# Reading a nanobody interface on a PadR family regulator

A lysine in a loop of the target meets acidic side chains from the nanobody's CDR3, with strands and helices forming the rest of the site. The target is a PadR family transcriptional regulator from a Cytophagales bacterium, possibly just one domain of it.

Target: MSRRYQIGEFEEIIMLTVGILNTEAYGVAIKKEIEERLGRHVSMGALHTGLYRLEERGFLTSRLGEASNKRGGKPKRFFSVTAKGQEELKQVMDHRTALWRSIPNGVFQVIPTDL

Starting nanobody: QVQLVESGGGLVQAGGSLRLSCAASGFTSGMIIAHWYRQAPGKEREWVAAIIIGNGDTHYADSVKGRFTISRDNAKNTVYLQMNSLKPEDTAVYYCNVEEAPEDEDEVDYWGQGTQVTVSA

Computed backbone of the complex, before any changes:
């Protein structure tokens, strides 16, 4: 049996974005980063569902950070990609890269470089 | 309908202890983060403590750190605040606040009615 992927495309994007934000990966920042980098709309509801599922499955973990006066002193919840999440993400990226690199030169004429 | 019912408040002498409970019901997706807040007469509501339900991570306001402990009993859907070494400054109405999902700017959360804690000198 070939290994099936345990994460979908949106979950992959969330995990990459959490990694990009490093220690500053809280929900609003994650949403803003995805929208700015990829030019796509992300609702907070969809993001929340993705974050919850990724943490439940052990691909993310979270911690409470410093409280803020803006939220009545309520602390922000920061996310990190676990070792399990990093391994899964690397496998997904490696498989896609292998497929991309297998495209014969010249088949995609609008792409200026080989991958 | 979501309901949060606080209990365990009362009158206690300085240096004493109380344990507050917040019994939760009516959630469809379950509690994600639980908080305790307090409000003394004439003051703004103040955040006290929080717990992430799923992993047990906790955070406390500096004014209560080392004296208060937040905890959860998942089987009873109940959140607790153990308050030790109480001071007159801890006198307030204590409120349970529960988030059903993480919200960073626009909080979708629920509040209990509060329970009075009075600490006499």
């Amino acid at each position: 049996m070939s290994r099936r992927y345990q994460i979908g495309e949106f979950e992959e994007i969330i995990m990459l974005t959490v990694g990009i934000l490093n220690t500053e990966a809280y929900g609003v920042a994650i949403k803003k980063e995805i929208e700015e980098r990829l030019g796509r709309h992300v609702s907070m509801g969809a993001l929340h569902t993705g974050l919850y599922r990724l943490e439940e499955r052990g691909f993310l973990t979270s911690r409470l950070g410093e409280a803020s006066n803006k939220r009545g002193g309520k602390p922000k919840r920061f996310f990190s990609v676990t070792a399990k999440g990093q391994e899964e993400l690397k496998q997904v990226m490696d498989h896609r890269t292998a497929l991309w690199r297998s495209i014969p030169n010249g088949v995609f004429q609008v792409i200026p470089t080989d991958l | 309908q979501v309901q949060l019912v606080e209990s365990g408040g009362g009158l206690v002498q300085a240096g004493g202890s109380l344990r507050l409970s917040c019994a939760a019901s009516g959630f469809t997706s379950g509690m994600i983060i639980a908080h305790w807040y307090r409000q003394a007469p004439g003051k703004e509501r103040e955040w006290v403590a929080a717990i992430i339900i799923g992993n047990g991570d906790t955070h406390y306001a500096d004014s209560v750190k080392g004296r208060f402990t937040i905890s959860r009993d998942n089987a009873k859907n109940t959140v607790y605040l153990q308050m030790n070494s109480l001071k007159p400054e801890d006198t307030a109405v204590y409120y349970c606040n529960v988030e059903e999902a993480p919200e960073d700017e626009d909080e979708v959360d629920y509040w209990g009615q509060g329970t009075q804690v009075t600490v006499s000198a």

All structures and binding effects here are computed, and none has been tested experimentally. Numbering runs sequentially along each chain, without an antibody scheme. Every mutation is in the binder and is made on the incumbent, the best design so far.

## 1. p.Glu99Leu

Glu99 in CDR3 forms a salt bridge with target Lys74. With leucine here, affinity will probably fall sharply, and the starting design stays. The mutant cannot be placed reliably on the target, suggesting that the charge pair anchors the complex.

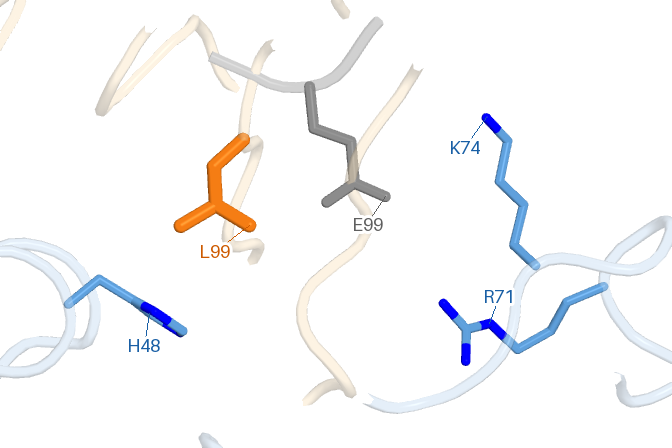
Binder p.Glu99Leu near target His48, Arg71 and Lys74, with the old side chain gray, the new one orange and target residues blue. Dashes in these pictures mark polar contacts in a single prediction; the text follows the consensus of the predictions, so the two can differ.

## 2. p.Gly30Arg + p.Gly54Leu + p.Glu105Thr

Gly30 (CDR1), Gly54 (CDR2) and Glu105 (CDR3) make no lasting target contact. Carrying all three mutations, the binder improves in predicted binding and becomes the incumbent. Arg30 rests against target Tyr52, Leu54 meets target Glu55 and Glu56, and Thr105 makes a backbone-to-backbone hydrogen bond with target Gly45, while binder Pro102 leaves target His48. The added contacts plausibly help, but no single mutation can be credited.

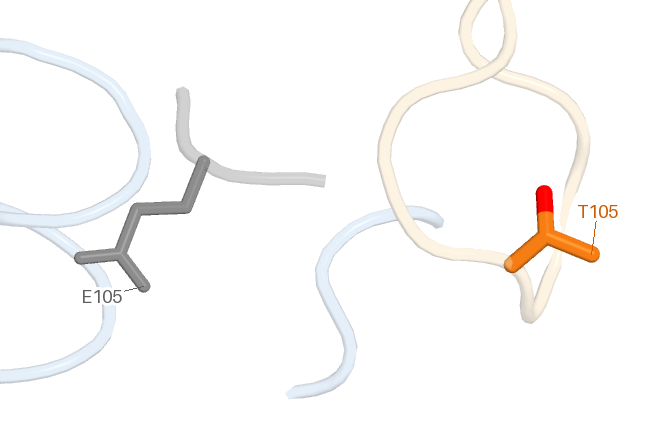
Binder p.Glu105Thr, with the old binder overlaid on the new pose and no target residue near enough to draw.

## 3. p.Ala101Tyr

Ala101 in CDR3 only grazes target His48. The variant is predicted to bind about as well as the incumbent and is not kept. Tyr101 lies against that histidine, but this contact apparently adds little here.

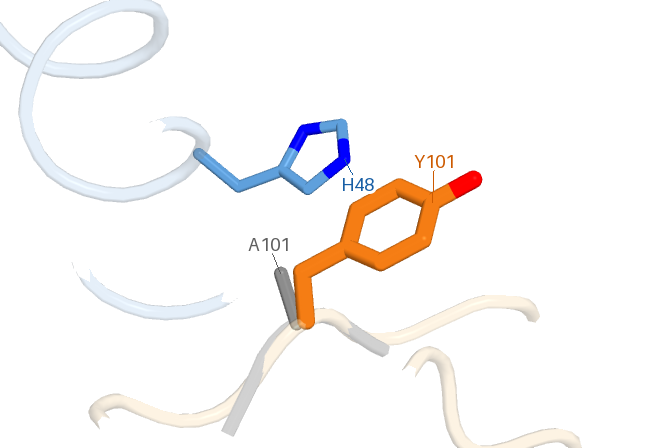
Binder p.Ala101Tyr beside target His48.

## 4. p.Ile52Tyr

Ile52 in CDR2 nestles against target strand residues Ser62, Arg63, Leu64 and Arg77. With tyrosine here, affinity will probably drop steeply, so isoleucine stays. No dependable pose emerges, perhaps because the ring cannot fit a space suited to isoleucine.

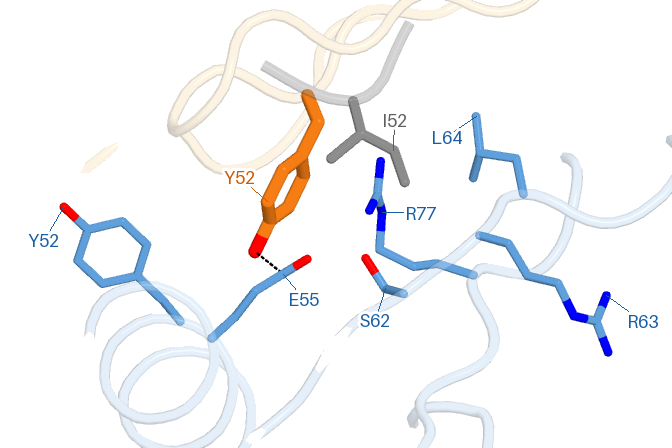
Binder p.Ile52Tyr among target Tyr52, Glu55, Ser62, Arg63, Leu64 and Arg77.

## 5. p.Ile32Asp

Ile32 in CDR1 leans on target Tyr52. Carrying aspartate, the binder gains in modeled binding and becomes the incumbent. Asp32 forms a salt bridge with target Arg77, a charge pairing that seems worth more than the hydrophobic contact it replaces.

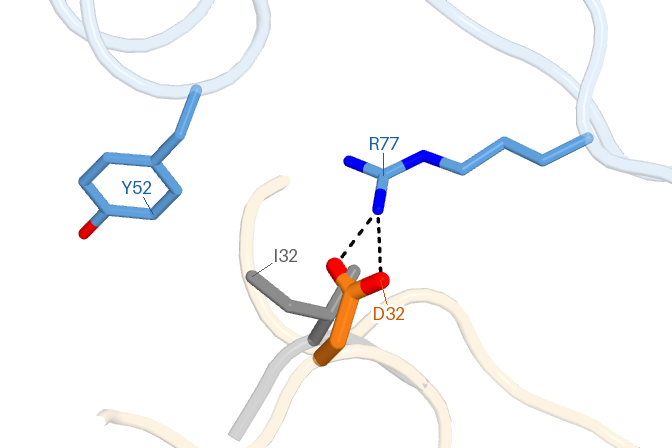
Binder p.Ile32Asp with target Tyr52 and Arg77.

## 6. p.Ala101Tyr

Ala101 now sits against target His48. This time the tyrosine variant is predicted to bind better, and it becomes the incumbent. Tyr101 contacts target Met44 as well as His48, while binder Glu107 loses its contact with His48. The sequence differs from mutant 3 only by Asp32, which may settle the binder so that the ring reaches the methionine. A mutation's value can depend on its background.

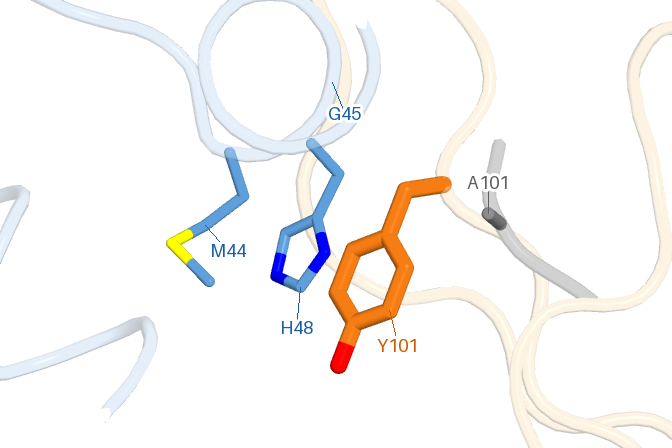
Binder p.Ala101Tyr with target Met44, Gly45 and His48.

## 7. p.Asn97Phe + p.Glu107Arg + p.Asp109Glu

In CDR3, Asn97 brushes target Lys74, while Glu107 and Asp109 form salt bridges to it. With these mutations, affinity will probably decrease, and the incumbent stands. Phe97 has no stable contact, Glu109 only skims the lysine, and Arg107 puts a positive charge beside it. Binder Arg30 also leaves target Tyr52, and Tyr101 leaves target Met44. Replacing attraction with repulsion is a likely contributor.

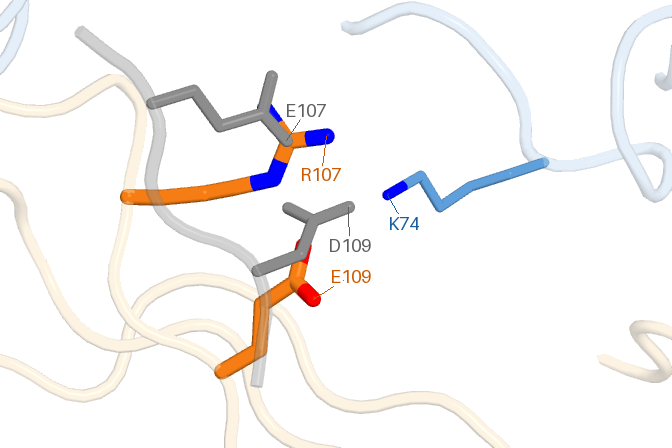
Binder p.Glu107Arg + p.Asp109Glu around target Lys74.

## 8. p.Asp57Gly + p.Tyr101Asp + p.Glu107Asp

Asp57 in CDR2 contacts target Arg63 and hydrogen-bonds to the backbone of target Leu64. Tyr101 covers target Met44 and His48, and Glu107 pairs with target Lys74. Carrying these mutations, the binder is impaired in predicted binding and is set aside. Gly57 and Asp101 only graze target Leu64 and Tyr52, respectively. Asp107 switches its salt bridge to target Arg71, which apparently cannot offset the losses.

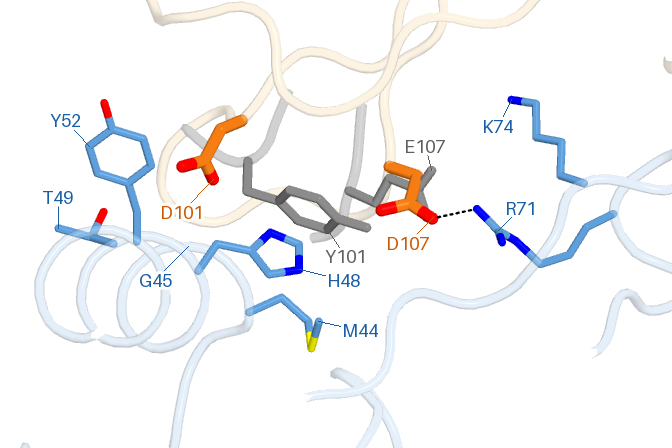
Binder p.Tyr101Asp + p.Glu107Asp near target Met44, His48, Tyr52, Arg71 and Lys74.

## 9. p.Asp104Tyr

Asp104 in CDR3 lightly touches target Ser43, Gly45 and Ala46. The variant is expected to bind worse and is dropped. Tyr104 finds no lasting partner, and Tyr101 loses target Met44, although Leu54 gains target Glu56. The substitution may disturb how CDR3 sits.

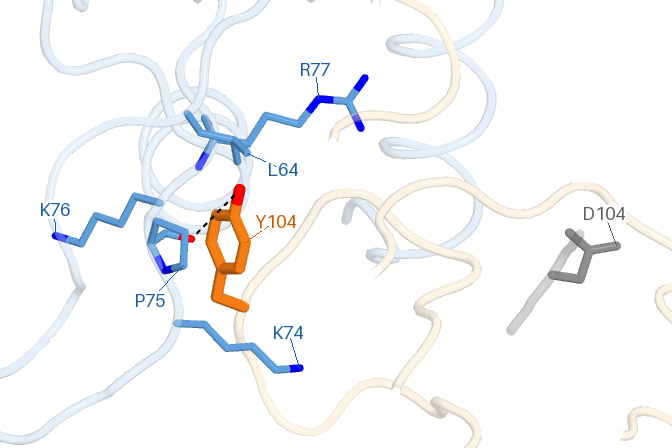
Binder p.Asp104Tyr, with the old binder overlaid on the new pose, and target Leu64, Lys74, Pro75, Lys76 and Arg77.

## 10. p.Ile52Leu

Ile52 still contacts target Ser62, Arg63, Leu64 and Arg77. With leucine, affinity will probably decrease greatly, so the incumbent holds. Leu52 touches the same residues, though Asp57 loses target Arg63 and Tyr101 loses target Met44. These contacts hardly explain so large a drop. Together with mutant 4, the result suggests that isoleucine's exact, beta-branched shape matters.

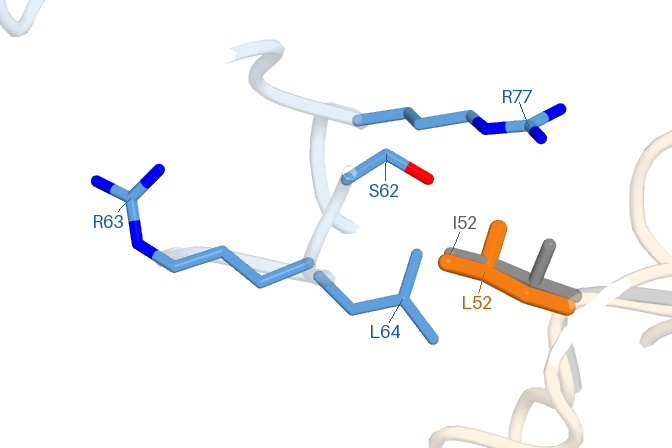
Binder p.Ile52Leu against target Ser62, Arg63, Leu64 and Arg77.

## 11. p.Asp57Asn + p.Tyr101Gln + p.Asp109Leu

Asp57 engages target Arg63 and Leu64, Tyr101 covers target Met44 and His48, and Asp109 pairs with target Lys74. Carrying these mutations, the binder is severely impaired in modeled binding and is discarded. Asn57 keeps the aspartate's contacts, but Gln101 and Leu109 only brush His48 and Lys74, respectively. Binder Ala50 leaves target Pro75, while Leu54 gains target Glu56. Losing both the ring and the salt bridge may account for the decline.

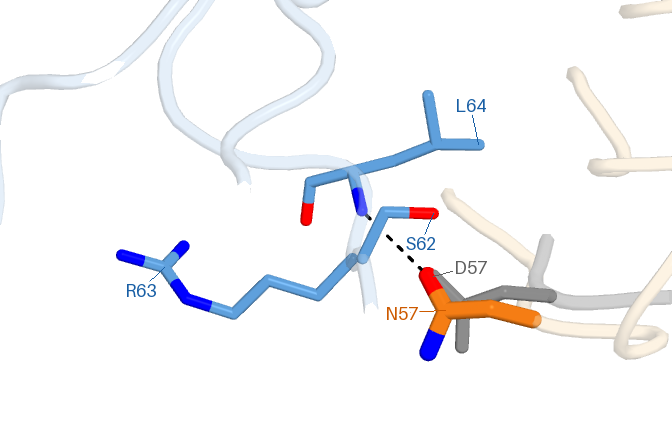
Binder p.Asp57Asn beside target Ser62, Arg63 and Leu64.

## 12. p.Asp32Ser + p.His35Lys + p.Leu54Asn

Asp32 pairs with target Arg77, His35 in CDR1 rests on target Lys74, and Leu54 contacts target Tyr52 and Glu55. The variant is predicted to bind far worse and is not kept. Asn54 hydrogen-bonds to Arg77, but Ser32 scarcely reaches it, Lys35 has no steady partner, and Asp109 loses its bridge to Lys74. Weaker charge pairing at both basic residues is a plausible cause.

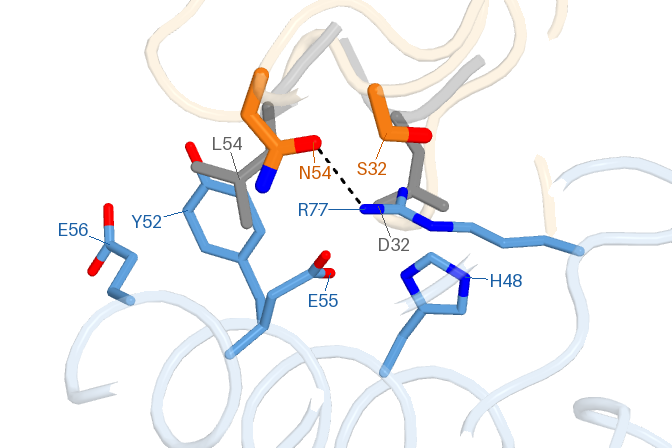
Binder p.Leu54Asn + p.Asp32Ser near target His48, Tyr52, Glu55, Glu56 and Arg77.

## 13. p.Arg30Gly + p.Leu54Arg + p.Thr105Ser

Arg30 touches target Tyr52, Leu54 touches target Tyr52 and Glu55, and Thr105 bonds to the backbone of target Gly45. With these mutations, affinity will probably fall steeply, and the incumbent remains. Gly30 loses contact, Ser105 only grazes Gly45, and Arg54 lies against target Glu55 and Glu56 without a salt bridge. Binder Asn55 also loses a hydrogen bond to target Ser62. Uncovering the target's tyrosine may be part of the cost.

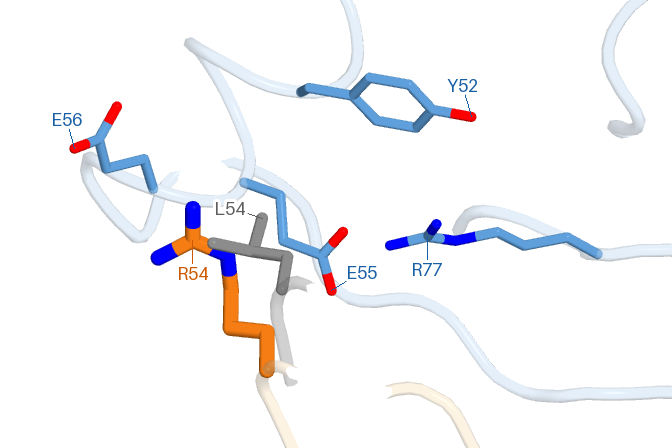
Binder p.Leu54Arg with target Tyr52, Glu55, Glu56 and Arg77.

## 14. p.Pro102Asn

Pro102 in CDR3 makes only glancing contact with target Gly45. Carrying asparagine, the binder is greatly impaired in predicted binding, so proline stays. Asn102 is equally peripheral, but Tyr101 loses target Met44. Proline restricts the backbone and may hold the loop in a useful shape.

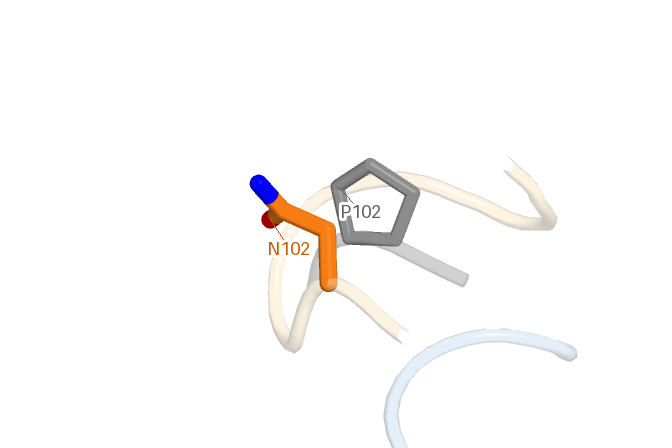
Binder p.Pro102Asn, with no target residue near enough to draw.

## 15. p.Asp32Tyr

Asp32 forms the salt bridge to target Arg77. The tyrosine variant is expected to bind worse and is set aside. Tyr32 lies against target His48 and Tyr52, but as with isoleucine, such packing seems less valuable than the charge pair.

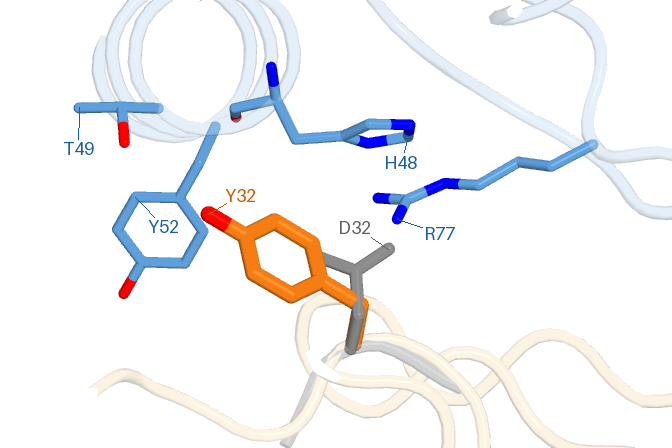
Binder p.Asp32Tyr among target His48, Thr49, Tyr52 and Arg77.

## 16. p.Asp32Ile + p.Leu54Asp + p.Tyr101Lys

Asp32 pairs with target Arg77, Leu54 meets target Tyr52 and Glu55, and Tyr101 covers target Met44 and His48. With these mutations, affinity will probably decrease sharply, and the incumbent stays. The pose shifts: Ile32 and Lys101 contact target Tyr52, and Asp54 disengages, perhaps repelled by the target's nearby glutamates. Binder Glu103 gains a backbone hydrogen bond with target Thr49, but Ile52 leaves Arg77, and Asn55 loses hydrogen bonds to target Glu55 and Ser62. The damage cannot be assigned to one mutation.

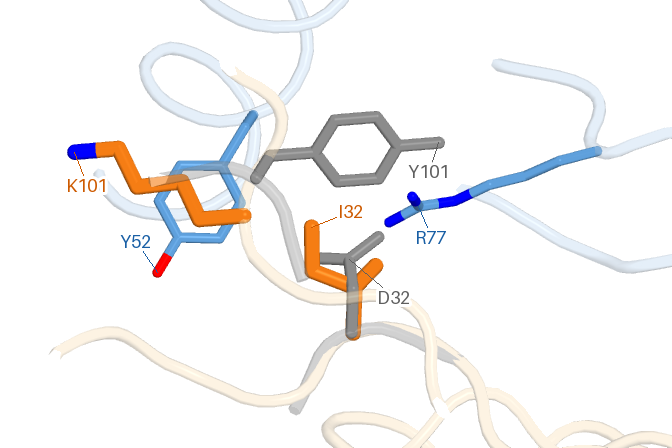
Binder p.Tyr101Lys + p.Asp32Ile near target Tyr52 and Arg77, with the old binder overlaid on the new pose.

## What the target wants

The best design is mutant 6, which carries p.Gly30Arg + p.Ile32Asp + p.Gly54Leu + p.Ala101Tyr + p.Glu105Thr. It has a confidently modeled interface and is predicted to bind far better than the start.

Final nanobody: QVQLVESGGGLVQAGGSLRLSCAASGFTSRMDIAHWYRQAPGKEREWVAAIIILNGDTHYADSVKGRFTISRDNAKNTVYLQMNSLKPEDTAVYYCNVEEYPEDTDEVDYWGQGTQVTVSA

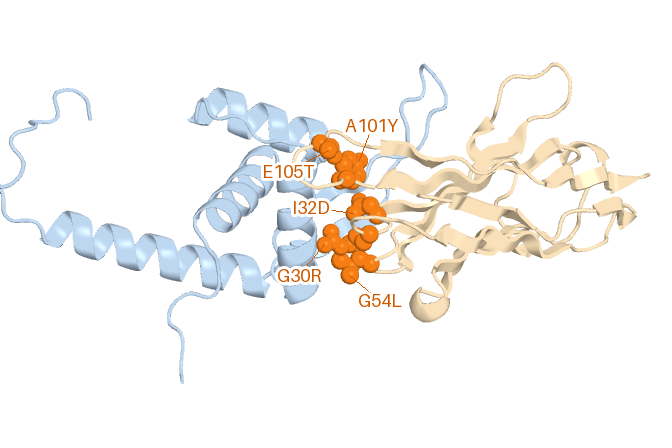
The final complex, with the target pale blue, the binder pale orange and side chains that differ from the start as orange spheres.

The predictions favor acidic side chains facing the target's basic residues: Asp32 for Arg77, and Glu99, supported by Glu107 and Asp109, for Lys74. Against the target's strands they favor isoleucine at binder position 52, with Asn55 and Asp57 supplying hydrogen bonds.

On the target's helices, they favor binder Tyr101 over Met44 and His48, at least when Asp32 is present. Binder Arg30, Leu54 and Thr105 are supported only as a group.

The changes to avoid, by these predictions, are removing the acids, placing positive charge beside target Lys74, and reshaping binder Ile52, even to leucine. Binder Pro102 and Asp104 are also best retained, since a residue with little direct contact can still matter.